The target is beta-glucosidase Psu2 (predicted) from Rahnella, possibly a single domain of it.

Target sequence: MRSLKISSAVIYFMAKGEKLTRQQVFGQQGNPVYAIWPLGRKWGVAYHDGKRWVSLSYIPLISERDAYDCLICHYYSKF

Starting antibody Fv, numbered sequentially along its heavy (H:) and light (L:) chains: VH: QVQLVQSGAEVKKPGASVKVSCKAFGYTSLLVLIHWVRQAPGQGLEWVGWILPVSGLTRYAQKFQGRVTMTRDTSISTAYMELSRLRSDDTAVYYCARAAERQPFTMESWGQGTMVTVSS VL: DIQMTQSPSSVSASVGDRVTIACQASQYIKNNLNWYQQRPGKAPQLLIYAASTLHSGVPSRFSGSGSGTDFTLTINSLQPEDFATYYCQQWNTLPLTFGGGTKLEIK

Co-folded model of the target and the binder:
């Protein structure tokens, strides 16, 4: 599983069938946690608000790039 | 790698508006912030705001809120900053700067600056 | 807003000298601090980010240290091209704010 940090946020790029550990989600010192994962030929994207995963798109996105763009826009919207 | 080229110097009267352009040459990502920073003659640096090119999302320093508008045209890799209701203390060199990859608040590449002079 | 105070405001030094520039934040900013160099008539250039990480292509005579509120830029063995103004910048909290600058002049 690939991961990326942008400033204080961590982004997990999950492969098919991968799961995040408790440490990966809750071990980020309260910093934002994002995940991108495949849904068939499309892509899901979400962030973890400290209690639950919140999807950033109502429908699966057509590419990993679109999921990443959506995530980046959400990240910057918090500032 | 990335070179930022800004529009030329401007002379304006109080109450006018100015629009400065910043064109990026070389490989650029639309997911990297473009910052605007100004410097009054003989003074330090002051952050004006940033724009995220992929979406057009902006954030401005509070003192410029309501007077500054940042836009972009992704088809020509160009960012813009427009400052309205100019006054003499807006006289400054205005810089655009591209953020570092994965370090959004670190200004890695800078334009050459655009002198804006506001005088009656 | 977080105020950044640099000291000294100016310093005169000779080629080969070691110079230390201080930057103090008005509140805790972790290591969320950058250093820039501005030569006369030129745009600023990034030297150091995250308090101590040297930007690509910056000579090893430059170093940064500190965390929390107190930060230091050190230049070992000054070269003629190092005579410029140096700015710290915090990125812990918006708005991004810069120190007032430290002008390094040749003696």
């Amino acid at each position: 599983m690939r991961s990326l940090k942008i400033s204080s946020a961590v982004i997990y790029f999950m492969a098919k069938g991968e799961k995040l550990t408790r440490q990966q989600v809750f071990g980020q010192q309260g910093n934002p946690v994002y995940a991108i994962w495949p849904l068939g030929r499309k892509w899901g994207v979400a962030y973890h608000d400290g209690k639950r995963w919140v999807s950033l798109s109502y429908i699966p996105l057509i590419s990993e790039r679109d999921a990443y763009d959506c995530l980046i826009c959400h990240y910057y919207s918090k500032f | 790698q990335v070179q930022l080229v800004q529009s030329g110097a401007e002379v304006k009267k109080p109450g006018a508006s100015v629009k400065v352009s910043c064109k990026a040459f070389g490989y650029t990502s639309l997911l990297v912030l473009i910052h605007w920073v100004r410097q009054a003659p003989g003074q330090g640096l002051e952050w004006v705001g940033w724009i995220l090119p992929v979406s057009g999302l902006t954030r401005y320093a509070q003192k410029f809120q309501g007077r500054v508008t940042m836009t972009r045209d992704t088809s020509i890799s160009t960012a813009y900053m427009e400052l309205s209701r100019l006054r003499s203390d807006d006289t400054a060199v205005y810089y655009c700067a591209r953020a570092a990859e994965r370090q959004p608040f670190t200004m890695e590449s800078w334009g050459q600056g655009t002198m804006v002079t506001v005088s009656s | 807003d977080i105020q950044m105070t640099q000291s000294p405001s100016s310093v005169s030094a000779s080629v080969g000298d070691r110079v230390t520039i201080a930057c103090q934040a008005s509140q805790y900013i972790k290591n969320n601090l950058n250093w820039y160099q501005q030569r006369p008539g030129k745009a600023p250039q990034l030297l150091i980010y995250a308090a101590s990480t040297l930007h690509s292509g910056v000579p090893s005579r430059f170093s940064g240290s500190g965390s929390g509120t107190d930060f230091t830029l050190t230049i070992n063995s000054l070269q003629p091209e190092d005579f410029a103004t140096y700015y710290c910048q915090q990125w812990n909290t918006l708005p991004l704010t810069f120190g007032g600058g430290t002008k390094l002049e040749i003696k």

All structures and outcomes here are computed predictions, and none has been tested by experiment.

The first design carries H:Leu31Thr and H:Arg102Leu, and it far outperforms the starting antibody in silico. In CDR-H1, H:Leu31 lies against target Tyr68, Asp69 and Ile72. The smaller threonine keeps Tyr68 and Ile72, while H:Val54 takes up the contact with Asp69. In CDR-H3, leucine does what arginine did, resting on target Leu4 and forming a backbone-to-backbone hydrogen bond with target Ser7. An uncharged side chain may suit Leu4 better, but the two effects cannot be separated. Both mutations are carried forward.

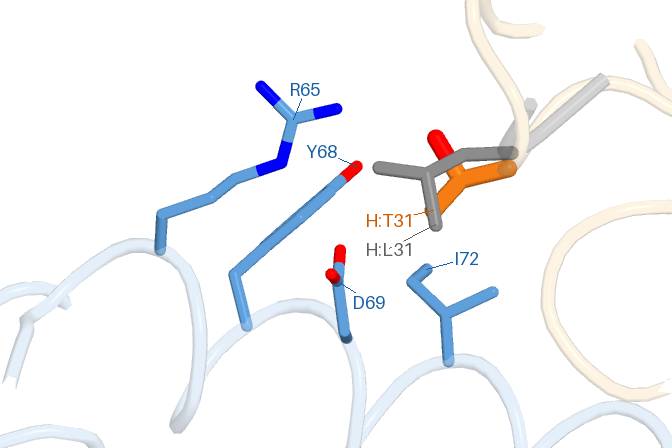
H:Leu31Thr beside target Tyr68, Asp69 and Ile72, with the old side chain gray, the new one orange and target residues blue. The close-ups each come from a single predicted structure, whose polar contacts are dashed; some don't hold up in repeat predictions, and the text doesn't count them.

Combining H:Leu52Gln with H:Arg59Val gives a design that greatly underperforms the best design so far. H:Leu52 normally covers target Ile72, Cys73 and Tyr76, while H:Arg59 hydrogen-bonds to the backbone of target Ser77 and Phe79 and leans on Phe79. The variant has no reliable predicted placement, so any explanation is an inference: glutamine brings a polar amide to a largely nonpolar patch, and valine's side chain cannot form hydrogen bonds. Neither is kept.

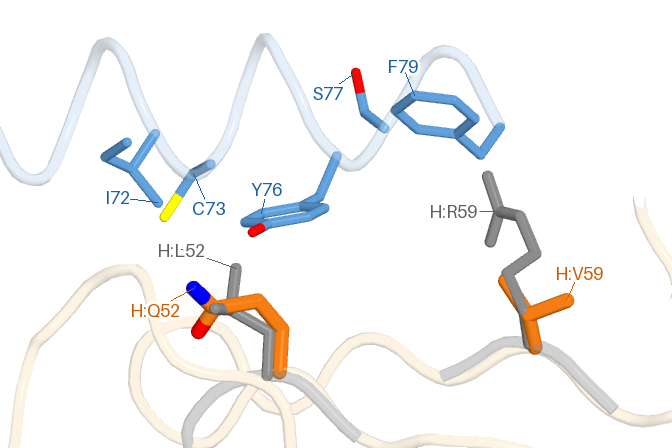
H:Arg59Val and H:Leu52Gln with target Ile72, Cys73, Tyr76, Ser77 and Phe79.

H:Arg59Met, made alone, underperforms by a wide margin in silico and is dropped. Methionine preserves much of arginine's length and flexibility but lacks the charged group that donates hydrogen bonds to the target backbone. The modelled complex becomes uncertain, suggesting that nonpolar contact with target Phe79 is not enough here.

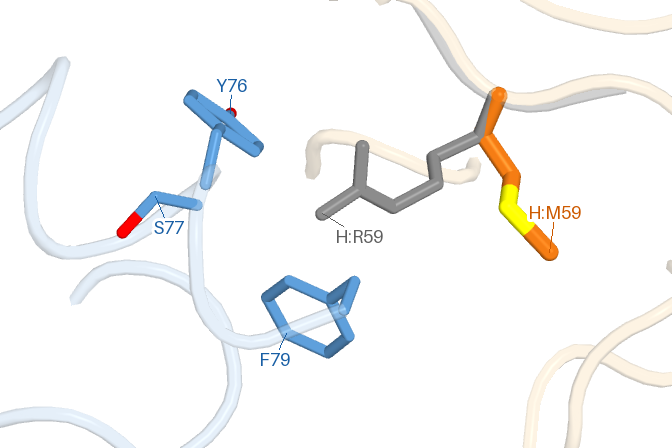
H:Arg59Met near target Tyr76, Ser77 and Phe79.

With H:Ser55Thr, H:Leu57Tyr and L:Leu94Phe, the design heavily underperforms the best so far. Beforehand, H:Leu57 sits against target Tyr76 and Ser77, while H:Ser55 only grazes target Cys73 and L:Leu94 only grazes target Phe79. Every replacement adds bulk, so crowding is plausible, but no dependable structure emerges to show where. All three are discarded.

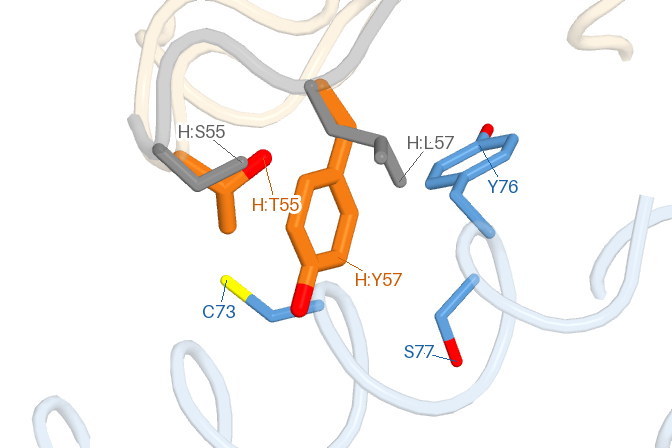
H:Leu57Tyr and H:Ser55Thr alongside target Cys73, Tyr76 and Ser77.

The next design introduces H:Leu33Trp, H:Leu52Met and H:Phe105Tyr, and it underperforms severely in silico. Both original leucines meet target Tyr76, and H:Phe105 meets target Phe79. Tryptophan needs much more room, methionine trades a branched shape for a flexible one, and tyrosine adds a hydroxyl to a nonpolar contact. Any of these could explain why the antibody is no longer placed with confidence, and none is retained.

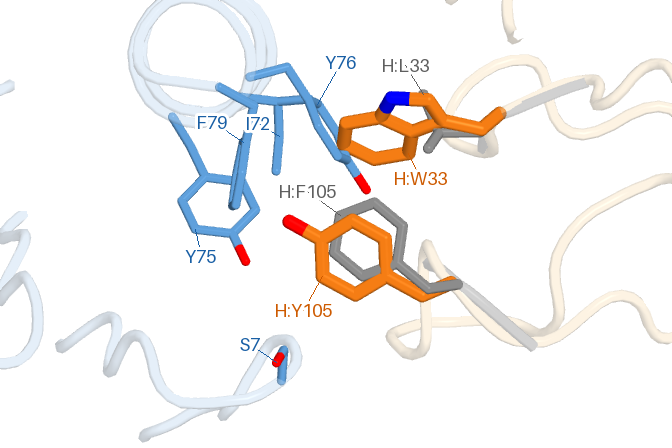
H:Phe105Tyr and H:Leu33Trp among target Ser7, Ile72, Tyr75, Tyr76 and Phe79.

H:Thr31Asn, H:Leu102Ile and L:Trp91Arg together fall far below the best design so far and are set aside. They alter the residues facing target Tyr68 and Ile72, target Leu4 and, more loosely in the case of L:Trp91, target Ser7. Asparagine lacks threonine's methyl group, isoleucine moves a branch toward the backbone, and arginine replaces an aromatic ring system with a charge. The new contacts are too uncertain to tell which matters most.

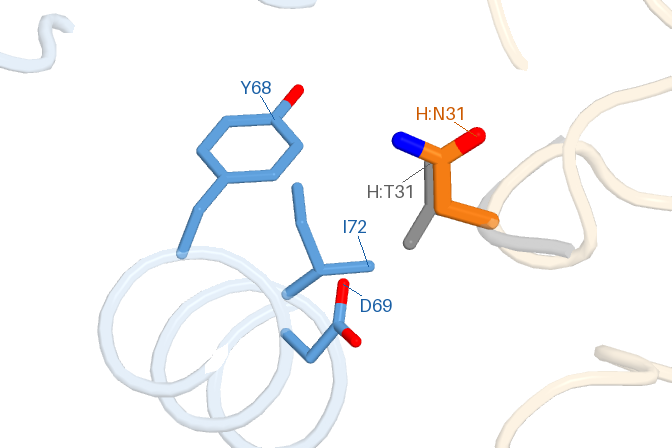
H:Thr31Asn next to target Tyr68, Asp69 and Ile72.

On its own, H:Leu33Phe strongly underperforms in silico. Leucine rests against target Tyr76, whereas phenylalanine yields no trustworthy arrangement of the complex. An aromatic target residue does not always favor an aromatic partner. H:Trp50, H:Leu52, H:Leu57 and H:Pro104 also surround this tyrosine, probably leaving little room for a rigid ring. Leucine stays.

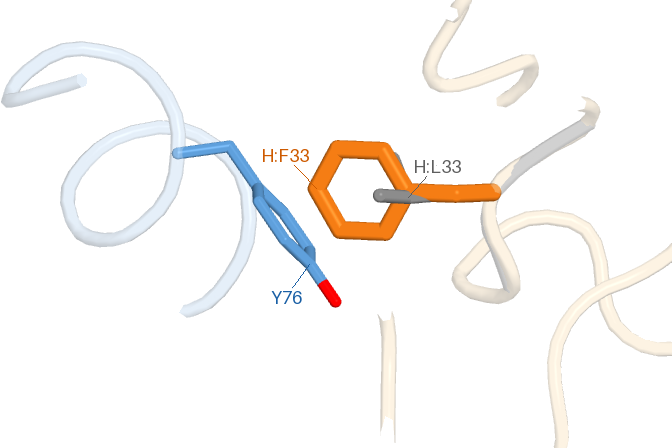
H:Leu33Phe and target Tyr76.

Pairing H:Thr31Phe with H:Val54Asn makes the design underperform the best so far by a large amount. The contacts of H:Thr31 with target Tyr68 and Ile72, and of H:Val54 with target Asp69, give way to an unresolved interface. Phenylalanine may be too large for its site. Asparagine could in principle hydrogen-bond to aspartate, but only with suitable geometry and at the cost of shedding water. The pair is dropped.

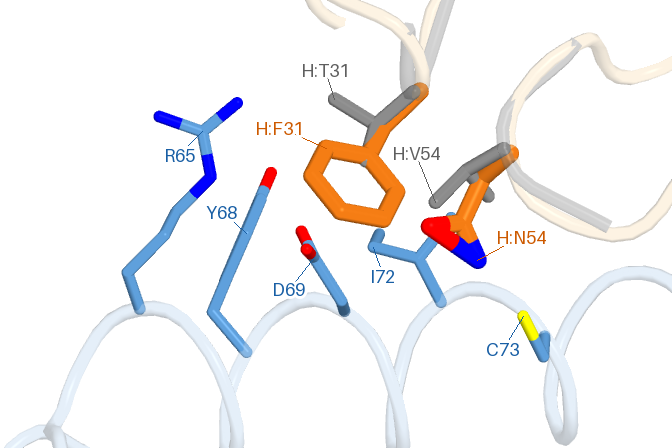
H:Thr31Phe and H:Val54Asn with target Arg65, Tyr68, Asp69, Ile72 and Cys73.

H:Leu33Phe returns alongside H:Pro104Ala, and this design greatly underperforms in silico. H:Pro104 spans two segments of the target, touching Ile6 and Ser7 in one and Tyr76 in the other. Alanine offers less surface and less backbone restraint, and the variant's position on the target is uncertain. Because H:Leu33Phe is already very costly alone, the result says little about proline itself. Neither mutation is kept.

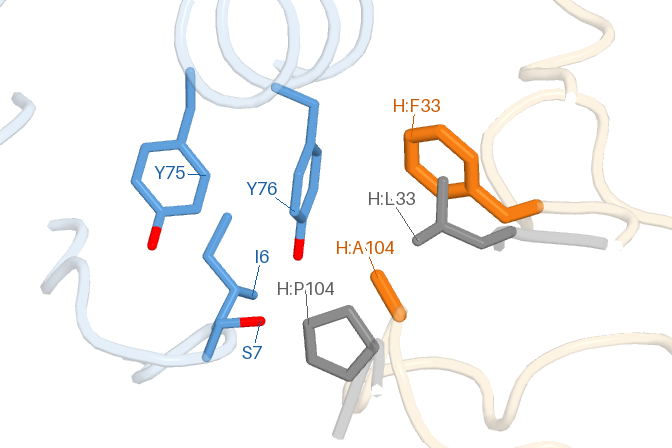
H:Pro104Ala and H:Leu33Phe beside target Ile6, Ser7, Tyr75 and Tyr76.

The single mutation H:Val54Ala underperforms the best design so far. Valine reaches target Asp69, while alanine makes no consistent contact with the target. The shorter side chain probably leaves a gap, a reminder that even a charged residue offers surface for packing. Valine is retained.

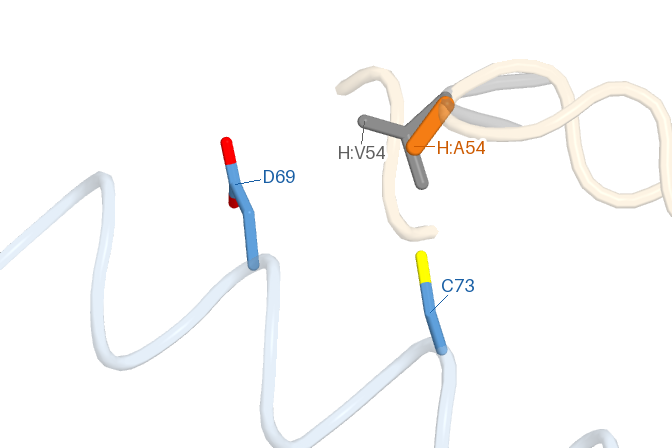
H:Val54Ala near target Asp69 and Cys73.

A design bearing H:Thr31Ile, H:Leu57Val and H:Phe105Tyr underperforms sharply in silico and is not carried forward. Isoleucine adds nonpolar bulk beside target Tyr68 and Ile72, valine shortens the reach toward target Tyr76 and Ser77, and tyrosine adds a hydroxyl to the ring facing target Phe79. Each change looks modest, yet together they leave no credible model of the complex. Their separate costs are unknown.

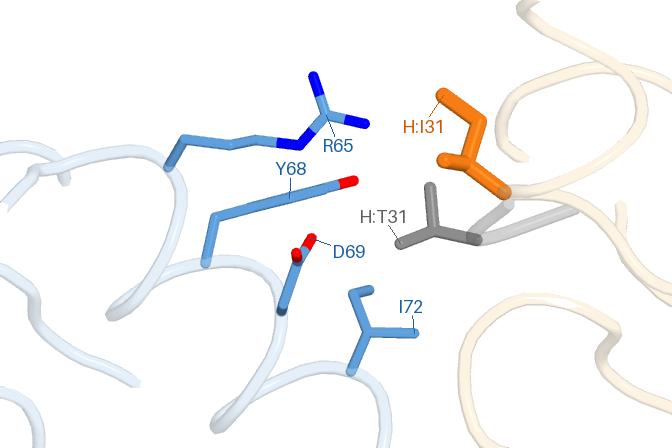
H:Thr31Ile alongside target Arg65, Tyr68, Asp69 and Ile72.

H:Leu102Gly and H:Pro104Ser, both in CDR-H3, leave the design far behind the best so far. Glycine removes the side chain that meets target Leu4, and serine removes the ring that meets target Ile6, Ser7 and Tyr76. Both also free the backbone, which might unsettle the hydrogen bond to Ser7, although the prediction is too uncertain to confirm this. Both are discarded.

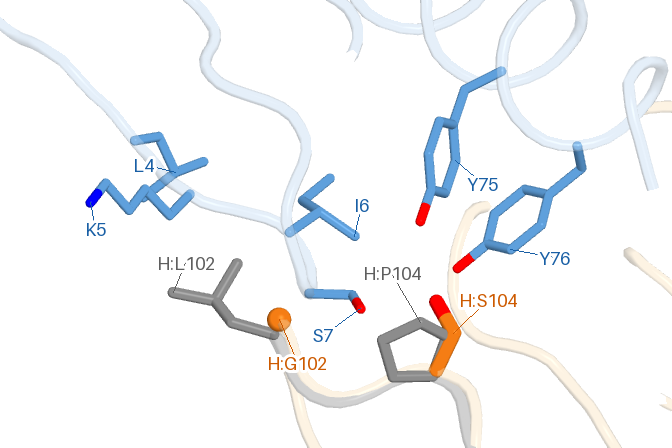
H:Pro104Ser and H:Leu102Gly with target Leu4, Lys5, Ile6, Ser7, Tyr75 and Tyr76.

When H:Trp50Val is combined with H:Ser55Ile, the design underperforms by a wide margin in silico. Valine is unlikely to replace the broad surface that tryptophan presents to target Tyr76, and isoleucine may crowd the spot where serine brushes target Cys73. With no reliable bound structure, either explanation remains open. The earlier residues stay.

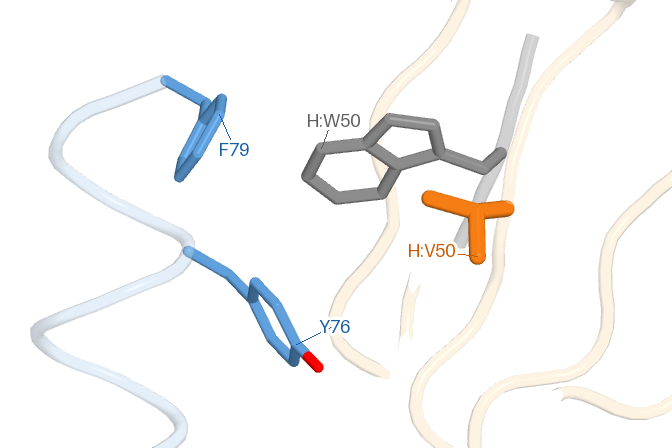
H:Trp50Val next to target Tyr76 and Phe79.

A design with H:Ala99Asp, H:Ala100Leu and H:Leu102Ile outperforms the best so far in silico. Neither H:99 nor H:100 touches the target consistently, before or after mutation. H:Ile102 only skims target Leu4 through Ser7, losing leucine's packing and backbone hydrogen bond, while H:Phe105 gains contact with target Tyr76. The contacts at the mutated positions do not explain the improvement, though a change in the shape of CDR-H3 might. All three mutations are carried forward.

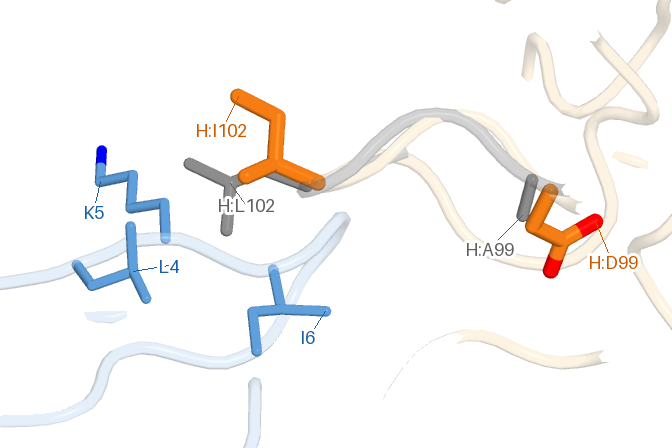
H:Leu102Ile and H:Ala99Asp, shown with target Leu4, Lys5 and Ile6.

The reversion H:Ile102Leu outperforms that design in silico and is kept. Leucine restores both the packing against target Leu4 and the backbone hydrogen bond with target Ser7. The two residues are isomers, so shape is the likely cause: isoleucine branches closer to the backbone and may hinder its approach to the target. This also assigns the preceding gain to H:Ala99Asp and H:Ala100Leu as a pair.

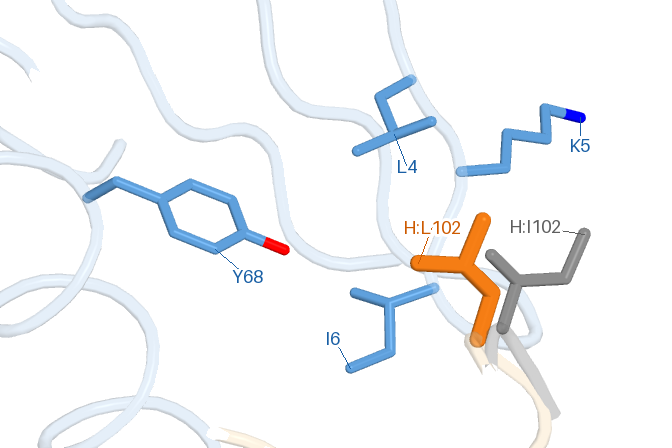
H:Ile102Leu among target Leu4, Lys5, Ile6 and Tyr68.

The best design overall carries H:Leu31Thr, H:Ala99Asp, H:Ala100Leu and H:Arg102Leu. It far outperforms the start in silico, and its interface is predicted with confidence.

Final sequence: VH: QVQLVQSGAEVKKPGASVKVSCKAFGYTSLTVLIHWVRQAPGQGLEWVGWILPVSGLTRYAQKFQGRVTMTRDTSISTAYMELSRLRSDDTAVYYCARDLELQPFTMESWGQGTMVTVSS VL: DIQMTQSPSSVSASVGDRVTIACQASQYIKNNLNWYQQRPGKAPQLLIYAASTLHSGVPSRFSGSGSGTDFTLTINSLQPEDFATYYCQQWNTLPLTFGGGTKLEIK

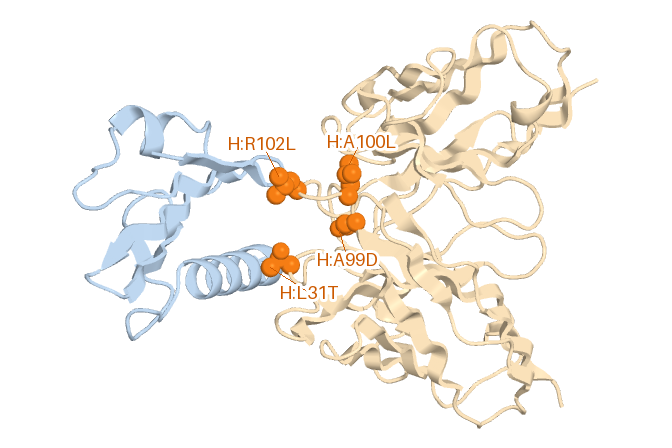
The whole final complex, with the target pale blue, the antibody pale orange and side chains that differ from the start as orange spheres.

The predictions favor a largely nonpolar heavy-chain surface fitted around target Tyr76. H:Leu33, H:Trp50, H:Leu52, H:Leu57, H:Pro104 and H:Phe105 surround that residue with aliphatic side chains and rings, and H:Phe105 and L:Leu94 meet target Phe79. Along the same target helix, the favored design has a small threonine at H:31 against Tyr68 and Ile72, and a valine at H:54 large enough to reach Asp69.

Hydrogen bonds to the target backbone complete the modelled interface. Arginine is preferred at H:59, where it engages target Ser77 and Phe79, and leucine at H:102, where its backbone pairs with target Ser7 and its side chain meets Leu4. H:Asp99 and H:Leu100 help as a pair, apparently indirectly.

The clearest changes to avoid, each tested alone, are phenylalanine at H:33, alanine at H:54, methionine at H:59 and isoleucine at H:102. The predictions also disfavor resizing the other residues around target Tyr76, enlarging H:31 or replacing H:Pro104, though that evidence comes only from combined mutations.